Antibody variants against the Arabidopsis protein At4g17700

The surface this antibody covers on At4g17700, an uncharacterized protein from Arabidopsis thaliana, is made of a helix near the amino terminus together with neighboring strands and loops. Glutamates and arginines lie there among tyrosines and small hydrophobic side chains. The binder is an Fv, the paired variable domains of a heavy and a light chain. Every structure and binding effect described here is computed, not measured.

Target sequence: MEEYEFLVRVREAGGFDIEHLMDTKPSSCVIGCREFDNNDDYNAHIVLFARMGIHKYNMIQGTNLQLSCVEKYNYRSPRVYSAFYITLIAKDPDACNSLVTFQTRVVEEGFNMTKLSCNIARPKPGPQENAALPRHSVDLEPVDVFYKGSLPEWPPEDAFNDNI

Starting antibody: VH: EVQLVESGGGVVQPGRSLRLSCSASGFRFNEWAMSWVRQAPGKGLEWVAYIKYEGSDKYYADSVKGRFTISRDNSKNTLFLQMDSLRPEDTGVYFCARERDYEWFDYWGQGTPVTVSS VL: DIQMTQSPSSLSASVGDRVTITCRASQGIYSNLTWYQQTPGKAPKLLIYDASTLETGVPSRFSGSGSGTDYTFTISSLQPEDIATYYCQQYYQQPYTFGQGTKLQIT

Predicted complex (target, then binder):
Amino acid sequence: MEEYEFLVRVREAGGFDIEHLMDTKPSSCVIGCREFDNNDDYNAHIVLFARMGIHKYNMIQGTNLQLSCVEKYNYRSPRVYSAFYITLIAKDPDACNSLVTFQTRVVEEGFNMTKLSCNIARPKPGPQENAALPRHSVDLEPVDVFYKGSLPEWPPEDAFNDNI
Amino acid sequence: EVQLVESGGGVVQPGRSLRLSCSASGFRFNEWAMSWVRQAPGKGLEWVAYIKYEGSDKYYADSVKGRFTISRDNSKNTLFLQMDSLRPEDTGVYFCARERDYEWFDYWGQGTPVTVSS
Amino acid sequence: DIQMTQSPSSLSASVGDRVTITCRASQGIYSNLTWYQQTPGKAPKLLIYDASTLETGVPSRFSGSGSGTDYTFTISSLQPEDIATYYCQQYYQQPYTFGQGTKLQIT
Repeated sequence: MEEYEFLVRVREAGGFDIEHLMDTKPSSCVIGCREFDNNDDYNAHIVLFARMGIHKYNMIQGTNLQLSCVEKYNYRSPRVYSAFYITLIAKDPDACNSLVTFQTRVVEEGFNMTKLSCNIARPKPGPQENAALPRHSVDLEPVDVFYKGSLPEWPPEDAFNDNI
Repeated sequence: EVQLVESGGGVVQPGRSLRLSCSASGFRFNEWAMSWVRQAPGKGLEWVAYIKYEGSDKYYADSVKGRFTISRDNSKNTLFLQMDSLRPEDTGVYFCARERDYEWFDYWGQGTPVTVSS
Repeated sequence: DIQMTQSPSSLSASVGDRVTITCRASQGIYSNLTWYQQTPGKAPKLLIYDASTLETGVPSRFSGSGSGTDYTFTISSLQPEDIATYYCQQYYQQPYTFGQGTKLQIT
């Protein structure tokens, strides 16, 4: 199969659930599927990107979802950028800690993650919904601020004690 | 600064050949896919041909397949389009465009005009 | 081949007006759509990719939206320098195809 034809099928599937396509992937295609593993050398990158997606969703939707775990990720890494399609479980404290399967697409451009963009951040669509839902882009802080550790967390509300 | 400069256009009779060149500077040419896109006088844009960054994968519009050949010399930062068996409908301005690997064209040259007429 | 149909073919508007151009694909393209600006005598310039993402250096008055087959390009407050022909392009599958263009003029 030609690389271009394979990419069309990946685009039809929305990029997140492509394992069934991988037996037809041309060797020239730089696409991988990974189940998330805490021993993976790329672990910290994927967790950072998952938190970015949740953060973007919370900001836009006014929610308070929290990362519970990453399930899997797919990546496409042509020479000038890398795109990551991350499937994760989020917890909603405001809904009795209910769990939701969540999808985020993060694009890393430039050397050493100079620019990160998140253009998909959403609960996983139901079977009848199209993976071509509208995309959003948010420019975030430079990668060298984020990449060396966890995203900065907001102080807890009680960090500024209201002593009575 | 990214620059793409096309050359080699001209006026030729039907059935003749031309070879277009595109000189690239200001970026790592061997990391980028490239395409040719043409625009007939007073008309819209038509993609013509694609070549992958290492030169292995090539694709063509049906209107030019078998007549045009895209190639590149990464050591000289140059993209080529060999146009054989030219027809009047090949008349137009030919742009080289930098492509994000089967995606969009983020930089375009100024174009080189090609006229095919008797 | 995927046909891209732009509407309108031409339009005139005043400085400061909101301008809307639509692009319809003959099948779903999964937001694999770009918008280009071509000023007279010049090469096209990328404005928007992935249907809604602004290219670096593009003014915030430009925006894009849509999904499936229907996509919209908007200029929130028209400026004199925005006189151009605007093209949508799908990159979902080859051959890459462009809309026929929308010529924007200022009254």

Residues are numbered sequentially along each chain, with no antibody numbering scheme. Each round mutates the reference, meaning the best design so far, and is compared with it.

The starting antibody is the reference for round one. What happens when its light chain takes p.Tyr30Trp and p.Ser31Asp in CDR-L1, along with p.Tyr92Trp in CDR-L3? The combination is expected to hurt badly. In the reference, light Tyr30 lies against target Glu12, light Ser31 against target Arg135, and light Tyr92 across Val8, Arg11 and Glu12 of the target helix, with hydrogen bonds to the last two. The mutant cannot be placed reliably on the target. The tryptophans may be too bulky for this spot, but no single mutation can be blamed, and all three are dropped.

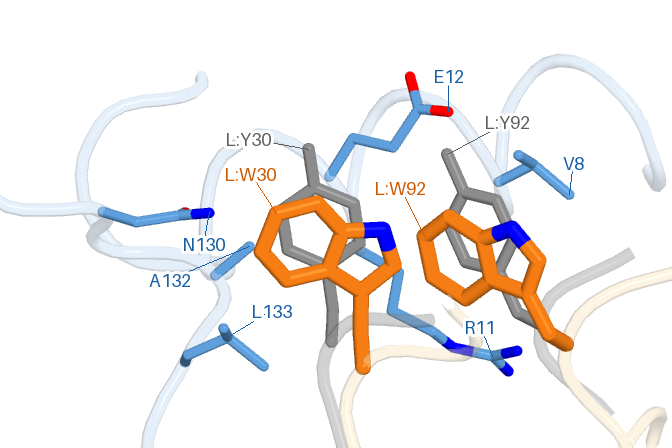
Light p.Tyr30Trp and p.Tyr92Trp near target Val8, Arg11 and Glu12, with old side chains in gray, new ones in orange and target residues in blue. Dashes in these pictures mark polar contacts in a single prediction; the text counts only contacts that most of the models share.

How does the antibody fare in round two, with heavy p.Asn30Ser in CDR-H1, heavy p.Asp57Asn in CDR-H2 and light p.Gln93Asn in CDR-L3? It is expected to be a stronger binder. Heavy Asp57 holds a negative charge close to target Glu3, whereas the neutral asparagine hydrogen bonds to that glutamate. Light residue 93 shifts its packing from target Tyr4 to Val8, and heavy residue 30 only grazes target Arg79 in either form. Elsewhere, light Thr56 gains a hydrogen bond to target Lys115. Relief of charge repulsion is a plausible reason for the gain, though it is not tested alone. All three mutations enter the reference.

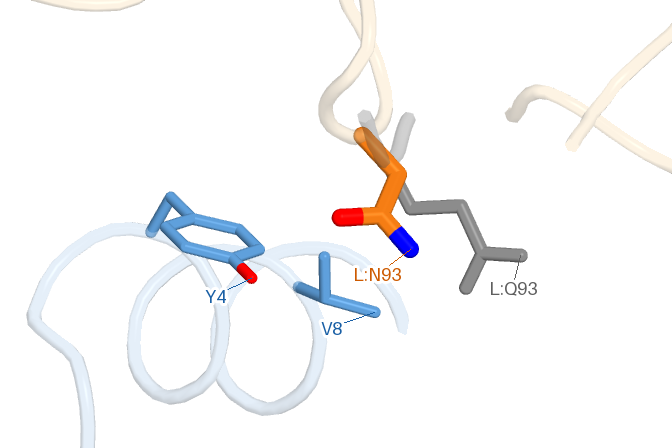
Light p.Gln93Asn beside target Tyr4 and Val8.

What does heavy p.Tyr59Gly, in CDR-H2, do in round three? It is predicted to be very harmful. The tyrosine hydrogen bonds to target Glu2 and rests against both Glu2 and Tyr4 at the start of the helix. Glycine has no side chain to do either job, and it also makes the backbone more flexible. No dependable complex emerges, which suggests that the tyrosine helps anchor the antibody. The reference keeps it.

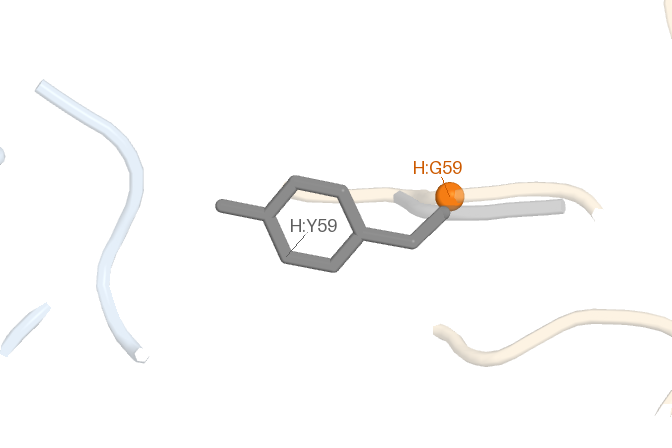
Heavy p.Tyr59Gly, with the old binder laid onto the new pose and no target residue near enough to draw.

Round four makes light p.Asn93Trp in CDR-L3, so which way does the prediction move? The mutation is computed to be strongly unfavorable. The asparagine sits against target Val8, while the tryptophan variant has no trustworthy binding position. Since both glutamine and asparagine are accommodated here, a large, rigid ring probably lacks room beside the helix. Light Asn93 stays.

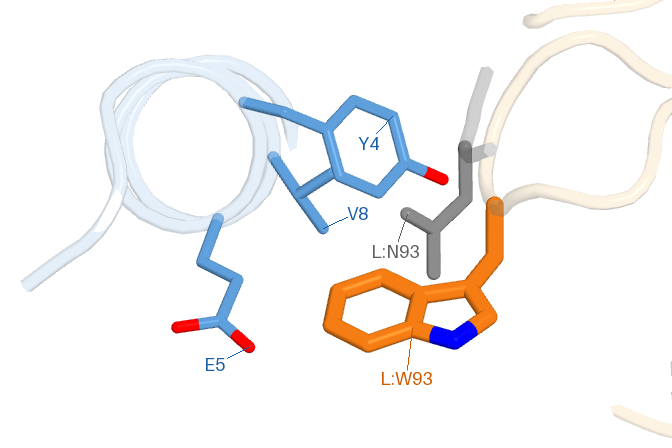
Light p.Asn93Trp with target Tyr4, Glu5 and Val8.

What about light p.Tyr30Arg, in CDR-L1, for round five? It is predicted to be harmless, with no clear benefit. Like the tyrosine, the arginine leans on target Glu12, and it adds hydrogen bonds to the backbone of target Arg11 and Glu12. Further hydrogen bonds appear elsewhere, including one between light Ser52 and target Ser137. These may do little more than replace bonds to water, so a richer set of contacts need not mean a better design. The reference is unchanged.

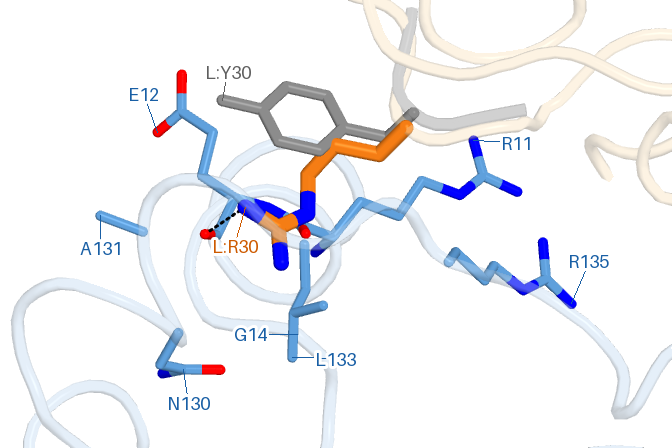
Light p.Tyr30Arg among target Arg11, Glu12, Ala131 and Arg135.

In round six, where does light p.Gln94Thr in CDR-L3 leave the design? It is expected neither to help nor to hurt. Both side chains lie against target Tyr4. Around them, heavy Tyr59 trades its hydrogen bond with target Glu2 for one to the backbone of Tyr4, and light Asp50 loses its salt bridge to target Arg135. Heavy Lys52 and Arg100 gain packing against target Glu3 and Val80, respectively. The gains and losses seem to cancel, and the threonine is not carried forward.

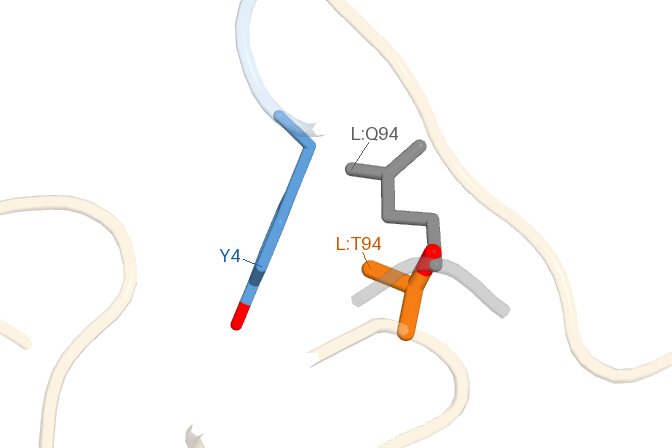
Light p.Gln94Thr next to target Tyr4.

What follows in round seven from heavy p.Arg100Lys, in CDR-H3? This variant is expected to be a far weaker binder. The arginine forms a salt bridge with Glu109 on a target strand while lying against Tyr81 in a target loop. With lysine, the antibody's placement becomes uncertain. Lysine keeps the positive charge, so the flat guanidinium group of arginine, with its longer reach and several hydrogen bond donors, probably matters as well. The arginine is retained.

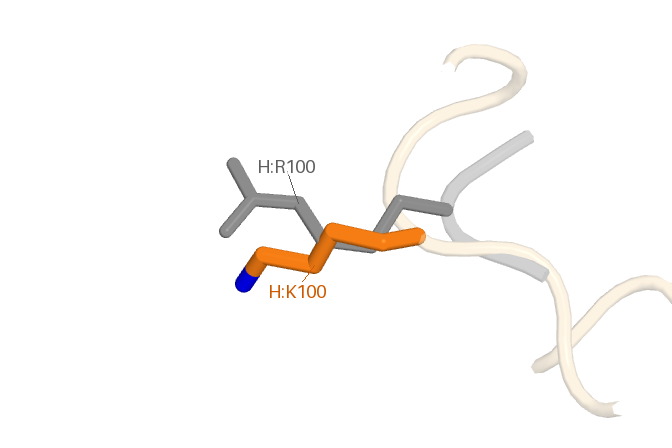
Heavy p.Arg100Lys, with the old binder superposed on the new pose and no target residue within drawing range.

How do light p.Asn32Tyr in CDR-L1 and light p.Gln94Leu in CDR-L3 perform together in round eight? The pair is predicted to be helpful. Each position keeps its partner, light residue 32 touching target Arg11 and light residue 94 touching target Tyr4. An aromatic ring can offer a broad face to an arginine, and leucine is a more hydrophobic neighbor for a tyrosine, so either mutation or both could contribute. Heavy Lys52 and Arg100 also gain packing against target Glu3 and Val80, although they do so in round six without net benefit. The double mutant becomes the reference.

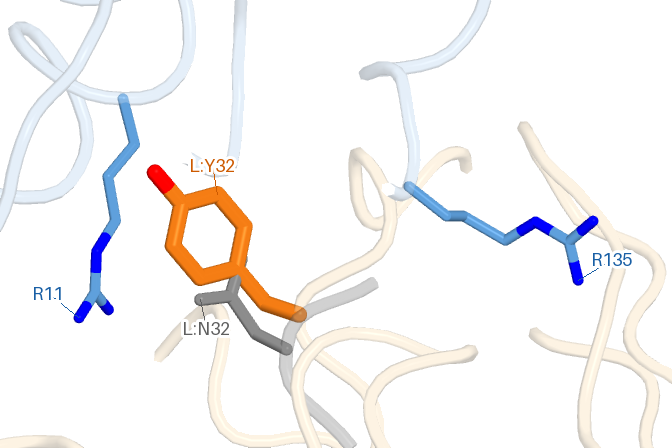
Light p.Asn32Tyr with target Arg11 and Arg135.

What is the effect of heavy p.Tyr59Asn, in CDR-H2, in round nine? It is expected to hurt. The tyrosine's hydrogen bond to target Glu2 and its packing against Glu2 and Tyr4 give way to a faint contact with Tyr4. A new salt bridge between heavy Glu54 and target Arg79 does not make up the difference, and heavy Lys52 now sits near the like charge of target Arg76. Asparagine appears too short to cover the start of the helix, and it is set aside.

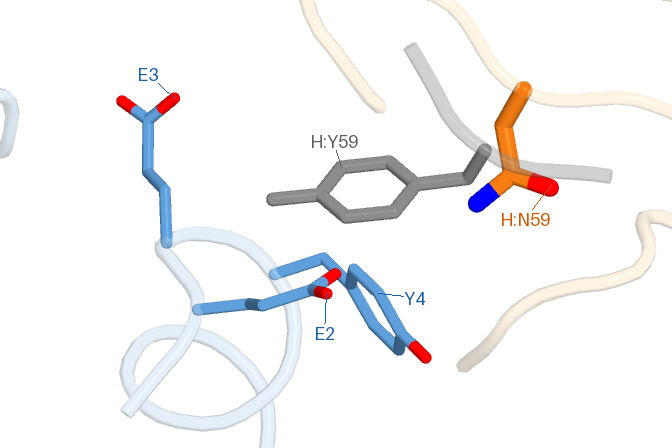
Heavy p.Tyr59Asn near target Glu2, Glu3 and Tyr4.

How does heavy p.Glu31Gln, in CDR-H1, compare with the reference in round ten? It is computed to be about neutral. The glutamine keeps the glutamate's contact with target Arg79 and also reaches target Phe111. Elsewhere, light Tyr49 gains a hydrogen bond to target Ser137, while heavy Lys52 loses its packing against target Glu3. A negative charge seems dispensable at this position, and the reference stays as it is.

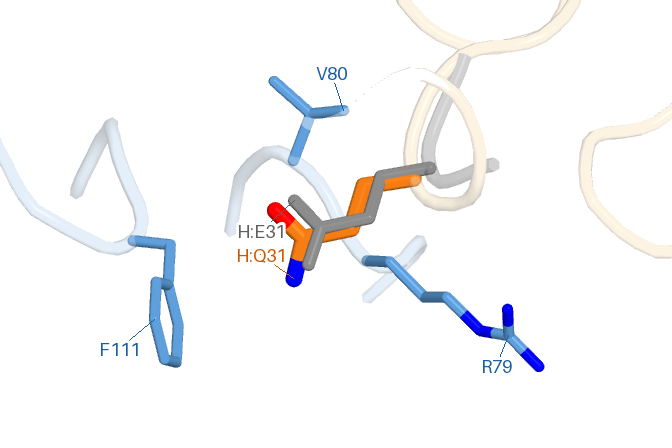
Heavy p.Glu31Gln with target Arg79, Val80 and Phe111.

And what does heavy p.Glu31Asp do at the same position in round eleven? It is computed to be slightly favorable. Aspartate carries the same charge on a shorter side chain and lies against target Arg79 just as glutamate does. The contacts do not explain the small gain. The aspartate joins the reference.

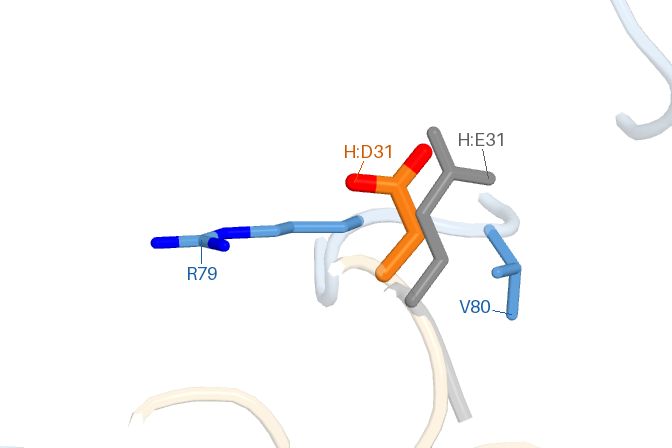
Heavy p.Glu31Asp beside target Arg79 and Val80.

What comes of round twelve, which combines heavy p.Asn57Asp in CDR-H2 with light p.Tyr91Trp and p.Tyr92Asp in CDR-L3? The result is expected to be a weaker binder. Heavy Asn57, which in this reference only brushes target Glu3 and Ser28, becomes an acid close to Glu3 again. Light Asp92 keeps a backbone hydrogen bond to target Arg11, but gives up the tyrosine's packing against Val8 and Arg11 and sits against the negatively charged target Glu12. Light Trp91 preserves its own backbone bond to target Arg11 and adds packing there. Repulsion between acids is a likely cost, though the effects cannot be separated. None of the three is kept.

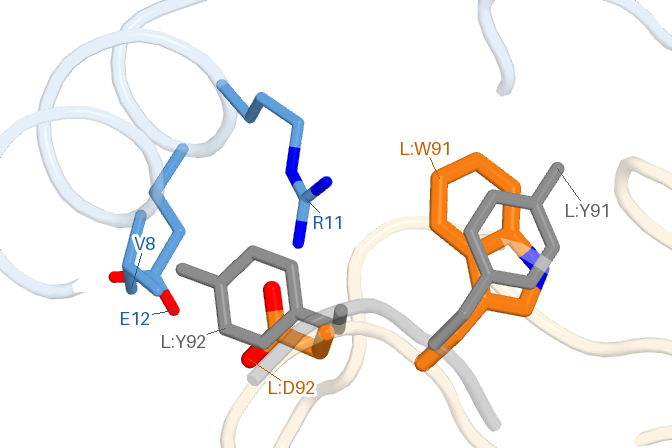
Light p.Tyr92Asp and p.Tyr91Trp with target Val8, Arg11 and Glu12.

Round thirteen pairs heavy p.Arg100His in CDR-H3 with light p.Ser31Tyr in CDR-L1, so what is their joint effect? They are predicted to be harmful. Histidine still rests against target Val80 and Tyr81, but makes a hydrogen bond to target Glu109 in place of the salt bridge. Where light Ser31 touches only target Arg135, the tyrosine spreads along target residues Ala132 to Arg135 and hydrogen bonds to their backbone. Losing the charge pair may outweigh that wider contact, although the tyrosine could carry a cost of its own. Both mutations are left out.

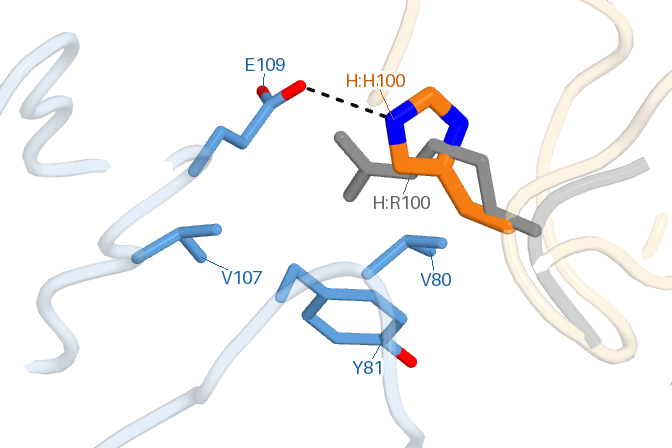
Heavy p.Arg100His among target Val80, Tyr81, Val107 and Glu109.

How does heavy p.Tyr59Lys, in CDR-H2, turn out in round fourteen? It is computed to be unfavorable. Lysine forms a salt bridge with target Glu2 and still touches Tyr4, but lacks the ring's packing against Glu2. Heavy Tyr102 also loses its hydrogen bond and packing with target Glu3. Taken with the glycine and asparagine results, this suggests that the position needs the broad tyrosine side chain more than a complementary charge. The lysine is not adopted.

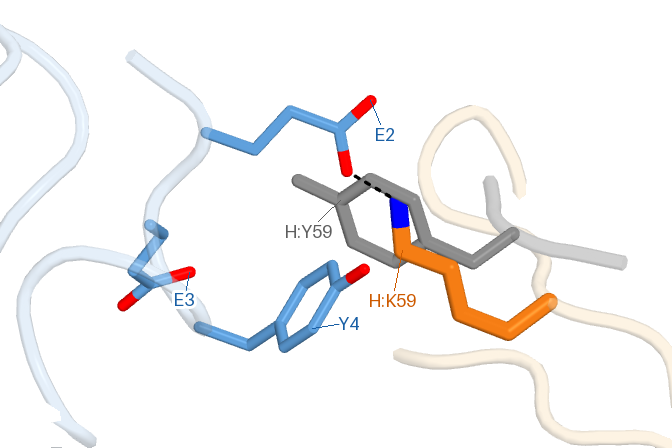
Heavy p.Tyr59Lys near target Glu2, Glu3 and Tyr4.

The best design of the series is the reference set in round eleven, which is expected to be a far stronger binder than the start. It carries heavy p.Asn30Ser, p.Glu31Asp and p.Asp57Asn, and light p.Asn32Tyr, p.Gln93Asn and p.Gln94Leu.

Final antibody: VH: EVQLVESGGGVVQPGRSLRLSCSASGFRFSDWAMSWVRQAPGKGLEWVAYIKYEGSNKYYADSVKGRFTISRDNSKNTLFLQMDSLRPEDTGVYFCARERDYEWFDYWGQGTPVTVSS VL: DIQMTQSPSSLSASVGDRVTITCRASQGIYSYLTWYQQTPGKAPKLLIYDASTLETGVPSRFSGSGSGTDYTFTISSLQPEDIATYYCQQYYNLPYTFGQGTKLQIT

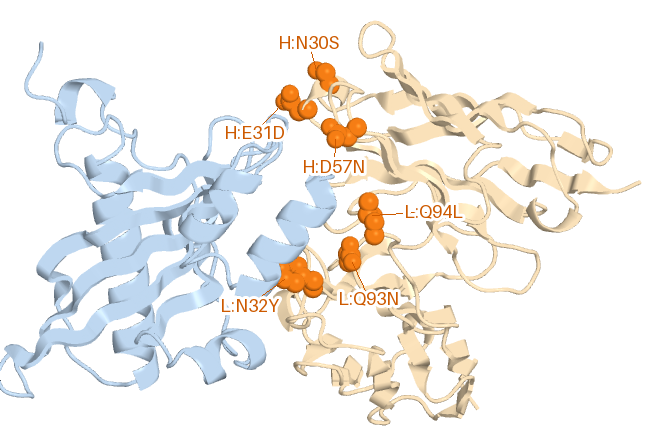
The whole final complex, with the target in pale blue, the antibody in pale orange and side chains that differ from the start as orange spheres.

What, then, does this target want from a binder? The predictions most clearly favor tyrosine at heavy 59, against target Glu2 and Tyr4, and arginine at heavy 100, bridging to target Glu109 beside Val80 and Tyr81. The modelled interface also rests on residues that these rounds never vary. Heavy Tyr102 lies along the target helix, while heavy Lys52, heavy Asp101 and light Asp50 form salt bridges with target Glu3, Arg76 and Arg135, respectively.

On the light chain, the predictions favor tyrosines at 32 and 92 around target Arg11, a modest side chain at 93 by target Val8, and leucine at 94 against target Tyr4, though much of that evidence comes from grouped mutations. They lean toward a neutral residue at heavy 57 and, slightly, toward aspartate at heavy 31. They argue against tryptophan at light 93, against treating lysine as a substitute for heavy Arg100, and, more tentatively, against adding acids beside target Glu3 or Glu12.